Q: What is the starting design, and how does it sit on its target?

A: It is a 76-residue helical minibinder against a nucleotidyltransferase from Campylobacterales. None of these binders has been made or tested; structures and binding effects alike are predictions.

Target: MISKDLVLDYLKQYKKKHTKDYNLNKIGLFGSIARGDNNKHSDLDIVVEFSKPNLFVQAGIMEDLKEKFNVDVDVIALSNHMNPKLLNRINKDVIYV

Starting binder: MRYFDARLARRYERSENLPPREHYRELLEMAAELEEMIELAERNFRRRERRIYKKLKEIIEKELAELEEQIEEEEQ

Structure prediction before any mutation:
């Protein structure tokens, strides 16, 4: 079963490595794994903020995390016109690194 | 980098600053373009390109669903 602490440690390193080349301002964990109520089938729910959005970078992050943790990964990019209900759900449990 | 990839990335970046209905329309057009590219990659046996474009389309489709809900709520 995936470890919340291992995920957070990896995300810290990932952010340091990719802040400049991915324009990555924020990366965080939310959802069941962040809350600690995950099971072996839980998705890895990730939120990112880019200073300059890039669809290919977002897909690459999904691939990197899938390869590292061998789980299904959902990556959501923060945006100015984001659904407020979705943003509120993320903000309830997000842990930014 | 392919011309399509660069153009799609730029279009996606610009669409984020549009009002919800215009943003939705742009994403819908990008999804349609990606479907065409997926079919082309399949016909040309370009498995890596097909996989990438399918993942991009998945991202866009999730954003379309969120935008659709937002637009319906704001226009109630």
């Amino acid at each position: 079963m995936i470890s919340k602490d291992l995920v957070l440690d990896y995300l810290k390193q990932y952010k340091k490595k990719h802040t400049k080349d991915y324009n990555l301002n924020k990366i965080g964990l939310f959802g069941s794994i962040a809350r600690g109520d995950n099971n072996k089938h839980s998705d890895l729910d990730i939120v990112v903020e880019f200073s300059k959005p890039n669809l290919f970078v977002q897909a690459g992050i999904m691939e990197d995390l899938k390869e590292k943790f061998n789980v299904d990964v959902d990556v959501i990019a923060l945006s100015n016109h984001m659904n407020p209900k979705l943003l509120n759900r993320i903000n309830k449990d997000v842990i930014y690194v | 980098m392919r011309y399509f990839d660069a153009r799609l990335a730029r279009r996606y970046e610009r669409s984020e600053n549009l009002p919800p209905r215009e943003h939705y329309r742009e994403l819908l057009e990008m999804a349609a373009e990606l479907e065409e590219m997926i079919e082309l990659a399949e016909r040309n046996f370009r498995r890596r390109e097909r996989r990438i474009y399918k993942k991009l389309k998945e991202i866009i489709e999730k954003e379309l669903a969120e935008l659709e809900e937002q637009i319906e709520e704001e226009e109630q």

The binder's first and third helices gather around target L55 and F56. The third continues past target A59, M62 and E63, and forms salt bridges with target E63, D74, K85 and R89.

Q: Binder L18, in a loop, grazes target H81, while binder L56, in helix 3, rests against target L55 and F56. Give me a call on L18G with L56K: keep, cut, or indifferent?

A: Cut; predicted binding worsens sharply, and no reliable pose emerges. A charge against two hydrophobic side chains is a plausible cause, but glycine could also loosen the loop.

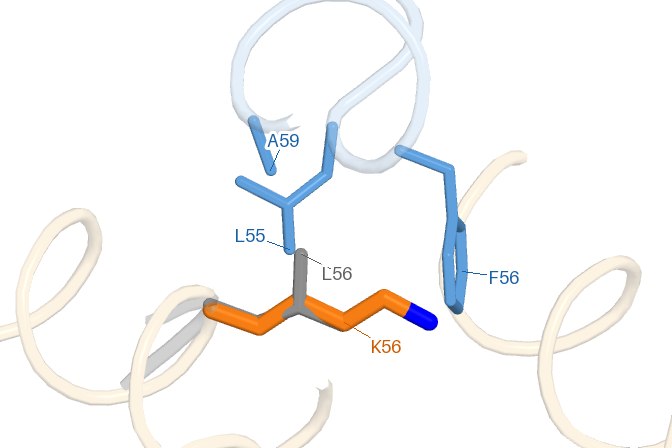
L56K overlaid on the earlier pose near target L55, F56 and A59, with the old side chain gray, the new one orange and target residues blue. The close-ups each come from a single predicted structure, whose polar contacts are dashed; only those that persist from model to model count as bonds in the text.

Q: Binder H23, in helix 2, has no consistent contact with the target. Assess whether H23F damages predicted binding.

A: It does; predicted binding suffers. F23 reaches target H81, and binder Y53 meets target F56, but binder I59 leaves target L55 and binder E66 loses its salt bridge to target R89. Those losses may outweigh the gains here.

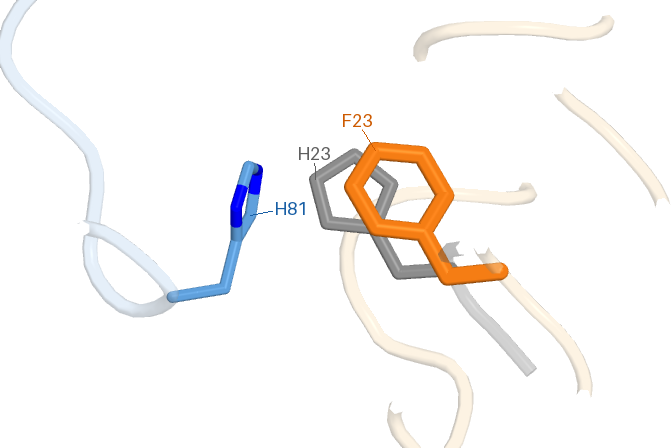
H23F beside target H81.

Q: Binder E16, in helix 1, lies against target P53 and S79. Does E16Q show enhanced predicted affinity over the running best?

A: Yes, enhanced, and it becomes the running best. Q16 retains only target P53, and binder Y12 loses its own contact with that proline, so added packing isn't the explanation. A neutral amide may simply cost less to shield from water than a carboxylate.

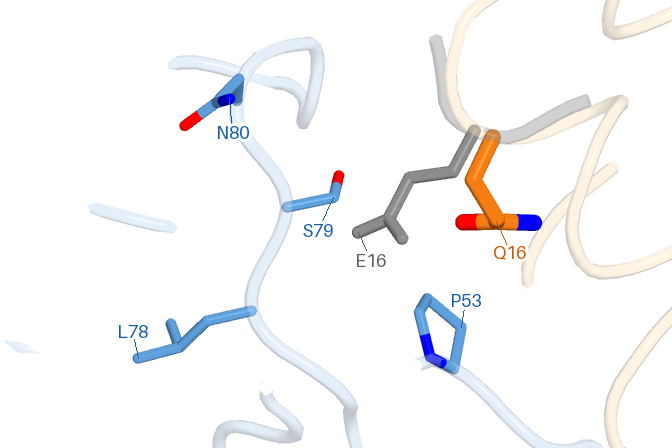
E16Q with target P53, L78, S79 and N80.

Q: Binder D5, in the loop before helix 1, touches target F56. Keep, cut, or indifferent on D5L?

A: Cut; modelled binding falls steeply, leaving no dependable pose. Leucine looks a natural partner for phenylalanine, but aspartate often stabilizes the start of a helix, and that role may matter more.

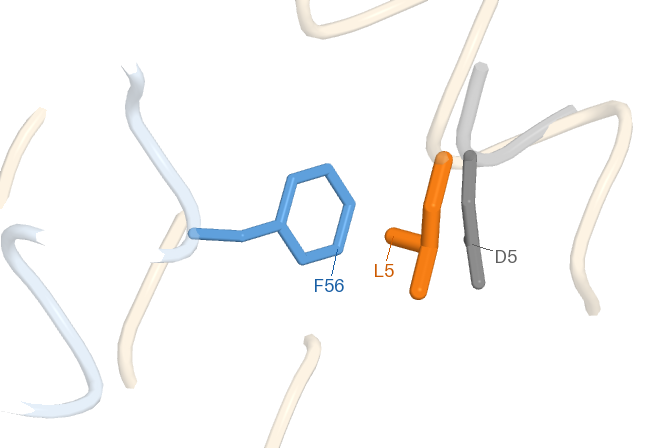
D5L overlaid on the earlier pose beside target F56.

Q: Binder Y12, in helix 1, contacts target L55, and binder E73, in helix 3, pairs with target K85. Assess whether Y12K with E73D damages predicted binding.

A: It does, badly, and the binder finds no convincing placement. Lysine replaces a ring beside a hydrophobic residue, and the shorter aspartate might not reach its partner. Either could be responsible.

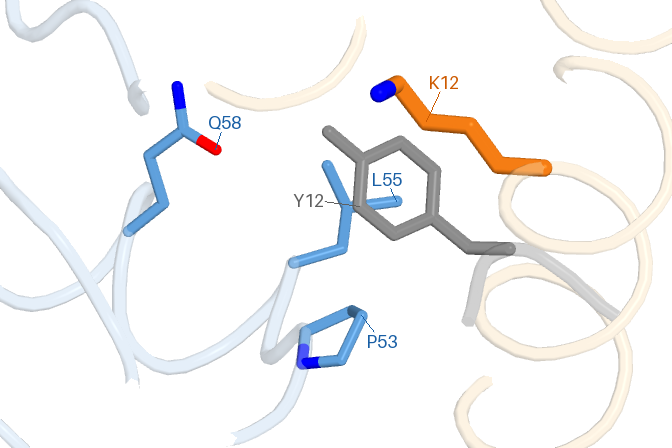
Y12K near target P53, L55 and Q58.

Q: Back at binder D5, next to target F56, does D5Y show enhanced predicted affinity over the running best?

A: No, greatly diminished. Y5 still touches target F56, but binder I52 no longer does. With both leucine and tyrosine faring poorly, this position seems to need aspartate's small size or its polar chemistry.

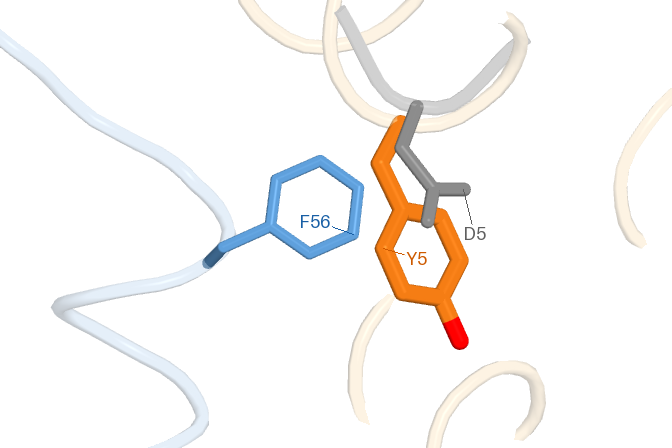
D5Y beside target F56.

Q: Binder I59, in helix 3, nestles among target L55, Q58, A59 and M62. What is the call on I59T?

A: Cut; computed binding is far weaker, with no trustworthy pose. Threonine branches like isoleucine, but it probably underfills this largely hydrophobic site and buries a hydroxyl there.

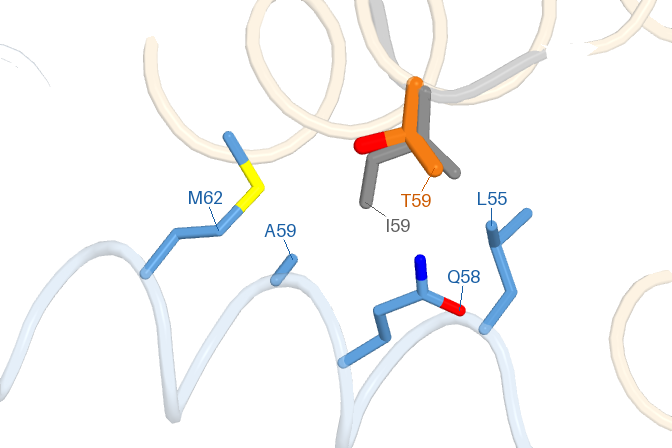
I59T overlaid on the earlier pose among target L55, Q58, A59 and M62.

Q: Binder L56 lies against target L55 and F56. Assess whether L56Q alone damages predicted binding.

A: It does; predicted binding suffers heavily, and no clear pose forms. Even without a charge, a polar group seems unwelcome against these two residues, likely because they offer it no side-chain hydrogen bonds.

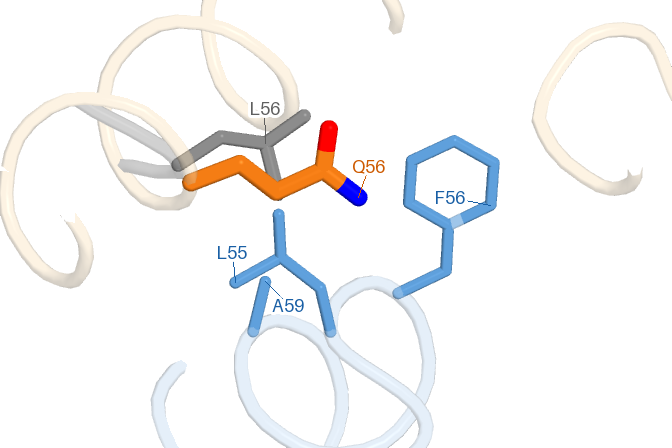
L56Q near target L55, F56 and A59.

Q: Binder L18 only brushes target H81. Does L18S show enhanced predicted affinity over the running best?

A: No, much diminished. S18 has no lasting target contact, and the binder shifts. Its R48 gains salt bridges to target D64 and E67, but its Q16 leaves target P53 and its I52 leaves target F56. The leucine may support the binder's own loop, which would explain so large an effect from so faint a contact.

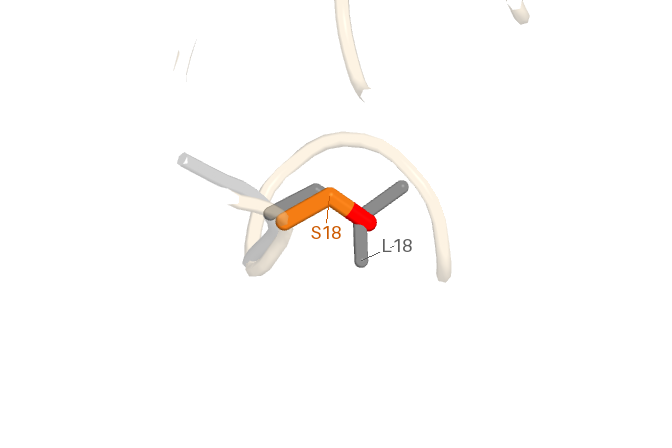
L18S with the old binder overlaid on the new pose and no target residue near enough to draw.

Q: Binder E69, in helix 3, makes glancing contact with target N83. Keep, cut, or indifferent on E69L?

A: Cut; binding is predicted to worsen. L69 only skims target N83 too, and binder Q70 loses its contact there. Leucine probably finds little to bury at this polar edge.

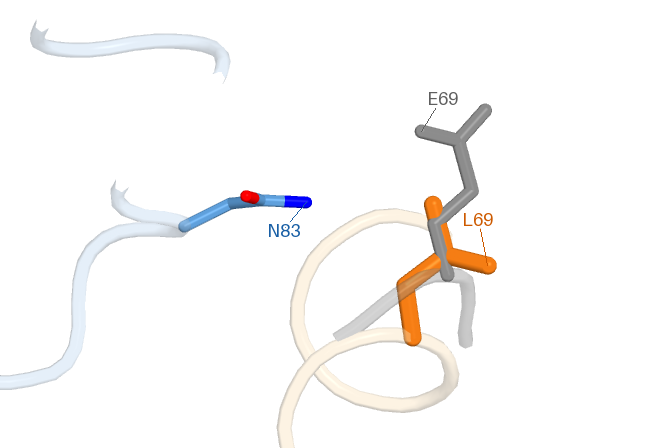
E69L beside target N83.

Q: Take binder L56, against target L55 and F56, and binder E69, just reaching target N83. Assess whether L56K with E69Q damages predicted binding.

A: It does, severely, and no credible pose remains. Lysine is the likelier culprit, given how glutamine fares at binder position 56, though E69Q is never examined alone.

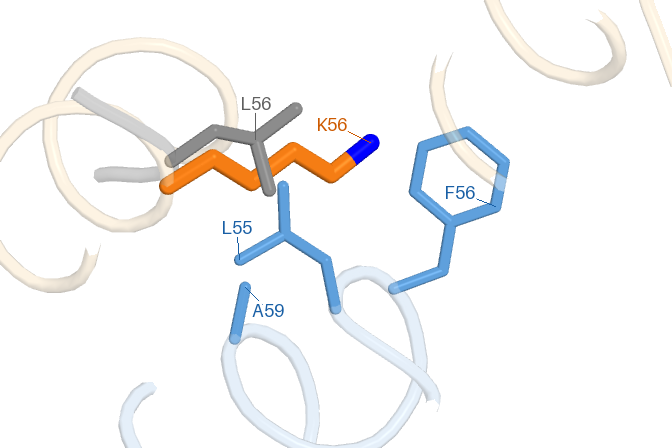
L56K near target L55, F56 and A59.

Q: In helix 1, binder A9 touches target F56 and binder N17 grazes target H81. Does A9Y with N17H show enhanced predicted affinity over the running best?

A: No, sharply diminished. Y9 contacts target P53 and N54 and hydrogen-bonds to the proline's backbone, while H17 hydrogen-bonds to target H81. But the pose moves, separating binder E13, Q16 and I59 from target K52, P53 and L55, respectively. The new bonds may come at the expense of the overall fit, and neither mutation can be singled out.

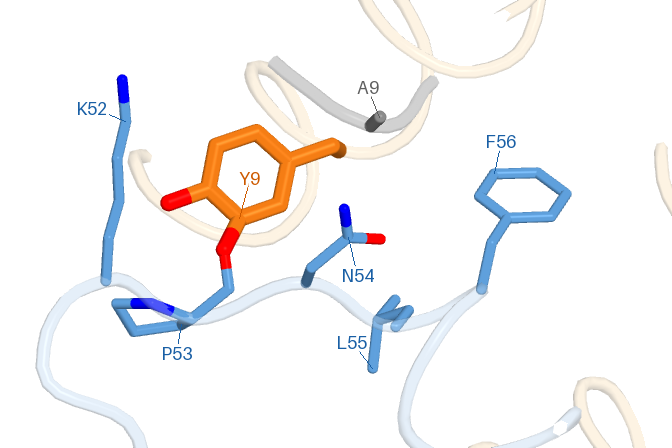
A9Y with target K52, P53, N54, L55 and F56.

Q: Binder Q16 rests on target P53, and binder L18 lightly touches target H81. What is the call on Q16R with L18A?

A: Cut; expected binding drops a long way, with no settled pose. Losing the leucine might suffice, as it does in L18S, so this says little about arginine itself.

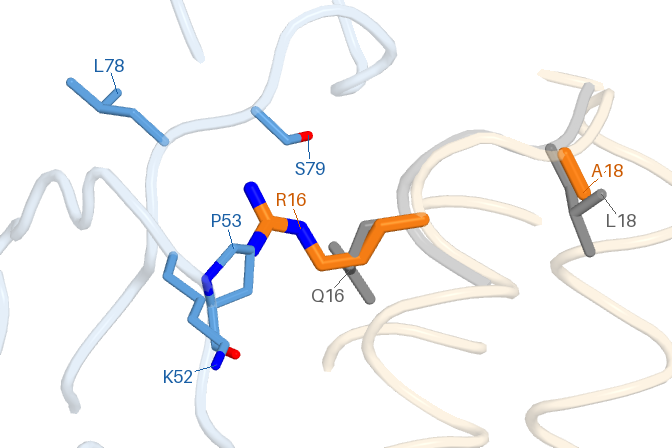
Q16R and L18A overlaid on the earlier pose near target K52, P53, L78 and S79.

Q: Binder Y12 leans on target L55. Assess whether Y12W damages predicted binding.

A: It doesn't; predicted binding improves, and Y12W joins E16Q in the running best. W12 covers target P53, N54 and L55, although binder K55 loses touch with target M62. The broader ring probably buries more surface where the target's loop enters its helix.

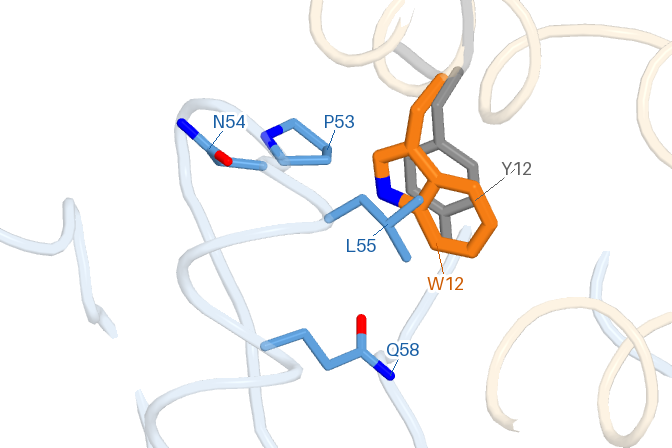
Y12W with target P53, N54, L55 and Q58.

Q: Binder I59 contacts target L55, Q58, A59 and M62. Does I59M show enhanced predicted affinity over the running best?

A: No, far lower. M59 keeps the others but loses target A59, and the binder slides, pulling its W12, E13 and Q16 off target N54, K52 and P53, respectively. Binder R48 again gains salt bridges to target D64 and E67. Taken with I59T, this suggests the site needs isoleucine's shape as well as its hydrophobicity.

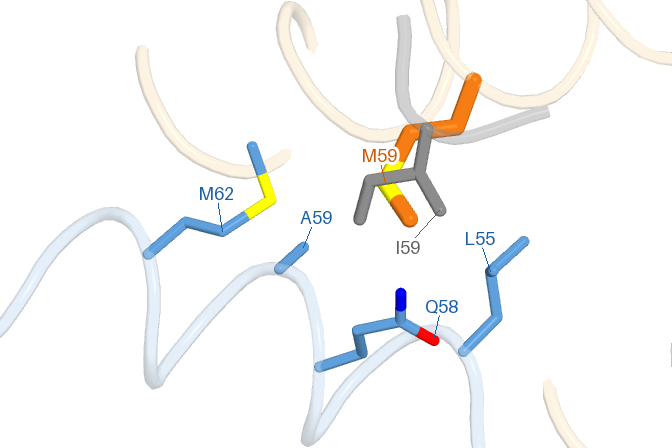
I59M among target L55, Q58, A59 and M62.

Q: Binder H23 makes no regular target contact, and binder L56 meets target L55 and F56. Keep, cut, or indifferent on H23F with L56A?

A: Keep; predicted binding improves, making this the running best. F23 touches target H81, and A56 retains both of leucine's partners. Binder L34 and M37 now reach target F56, and binder R48 pairs with target D64, though binder Q70 loses hydrogen bonds to the backbone of target H81 and N83. Alanine stays nonpolar and may leave room for helix 2 to close in. Still, L56A is never examined alone, and H23F fares worse on the starting design, so the credit belongs to the pair.

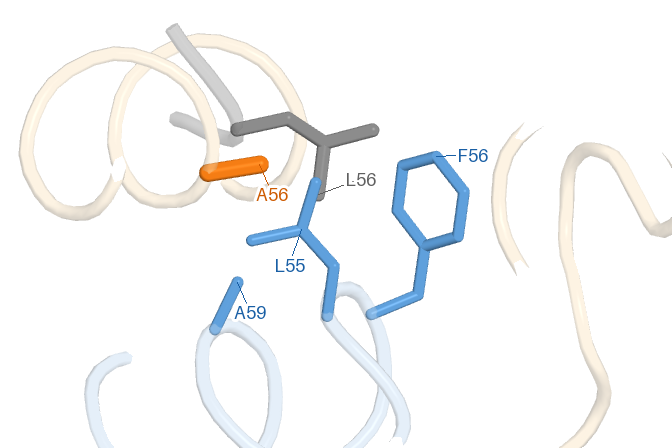
L56A near target L55, F56 and A59.

Q: Which design is best overall?

A: The one combining Y12W, E16Q, H23F and L56A. It is predicted to bind far better than the start, with a confidently modelled interface.

Final binder: MRYFDARLARRWERSQNLPPREFYRELLEMAAELEEMIELAERNFRRRERRIYKKAKEIIEKELAELEEQIEEEEQ

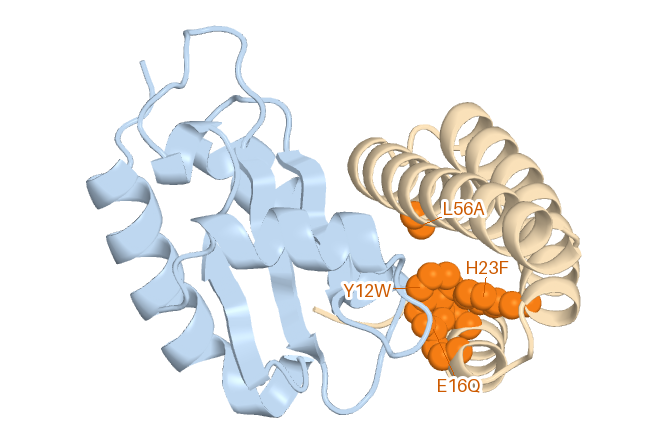
The final complex, with the target pale blue, the binder pale orange and side chains that differ from the start as orange spheres.

Q: What does this target want from a binder?

A: The predictions favor a close, mostly hydrophobic fit around target L55 and F56. That means a broad aromatic at binder position 12, isoleucine at 59 and a nonpolar residue at 56, where alanine works alongside F23. Binder L8, A9, L34, M37 and Y53 help enclose target F56. Beside target P53, binder position 16 does better with glutamine than glutamate. Around this core, binder R48, R51, K55 and K62 supply positive charges for target E63, D64, E67 and D74.

The predictions also favor keeping binder D5, L18 and E69, despite their modest contacts. They disfavor long polar side chains at binder position 56, threonine or methionine at 59, bulky hydrophobic residues at 5, and new hydrogen bonds or salt bridges gained at the cost of the central packing.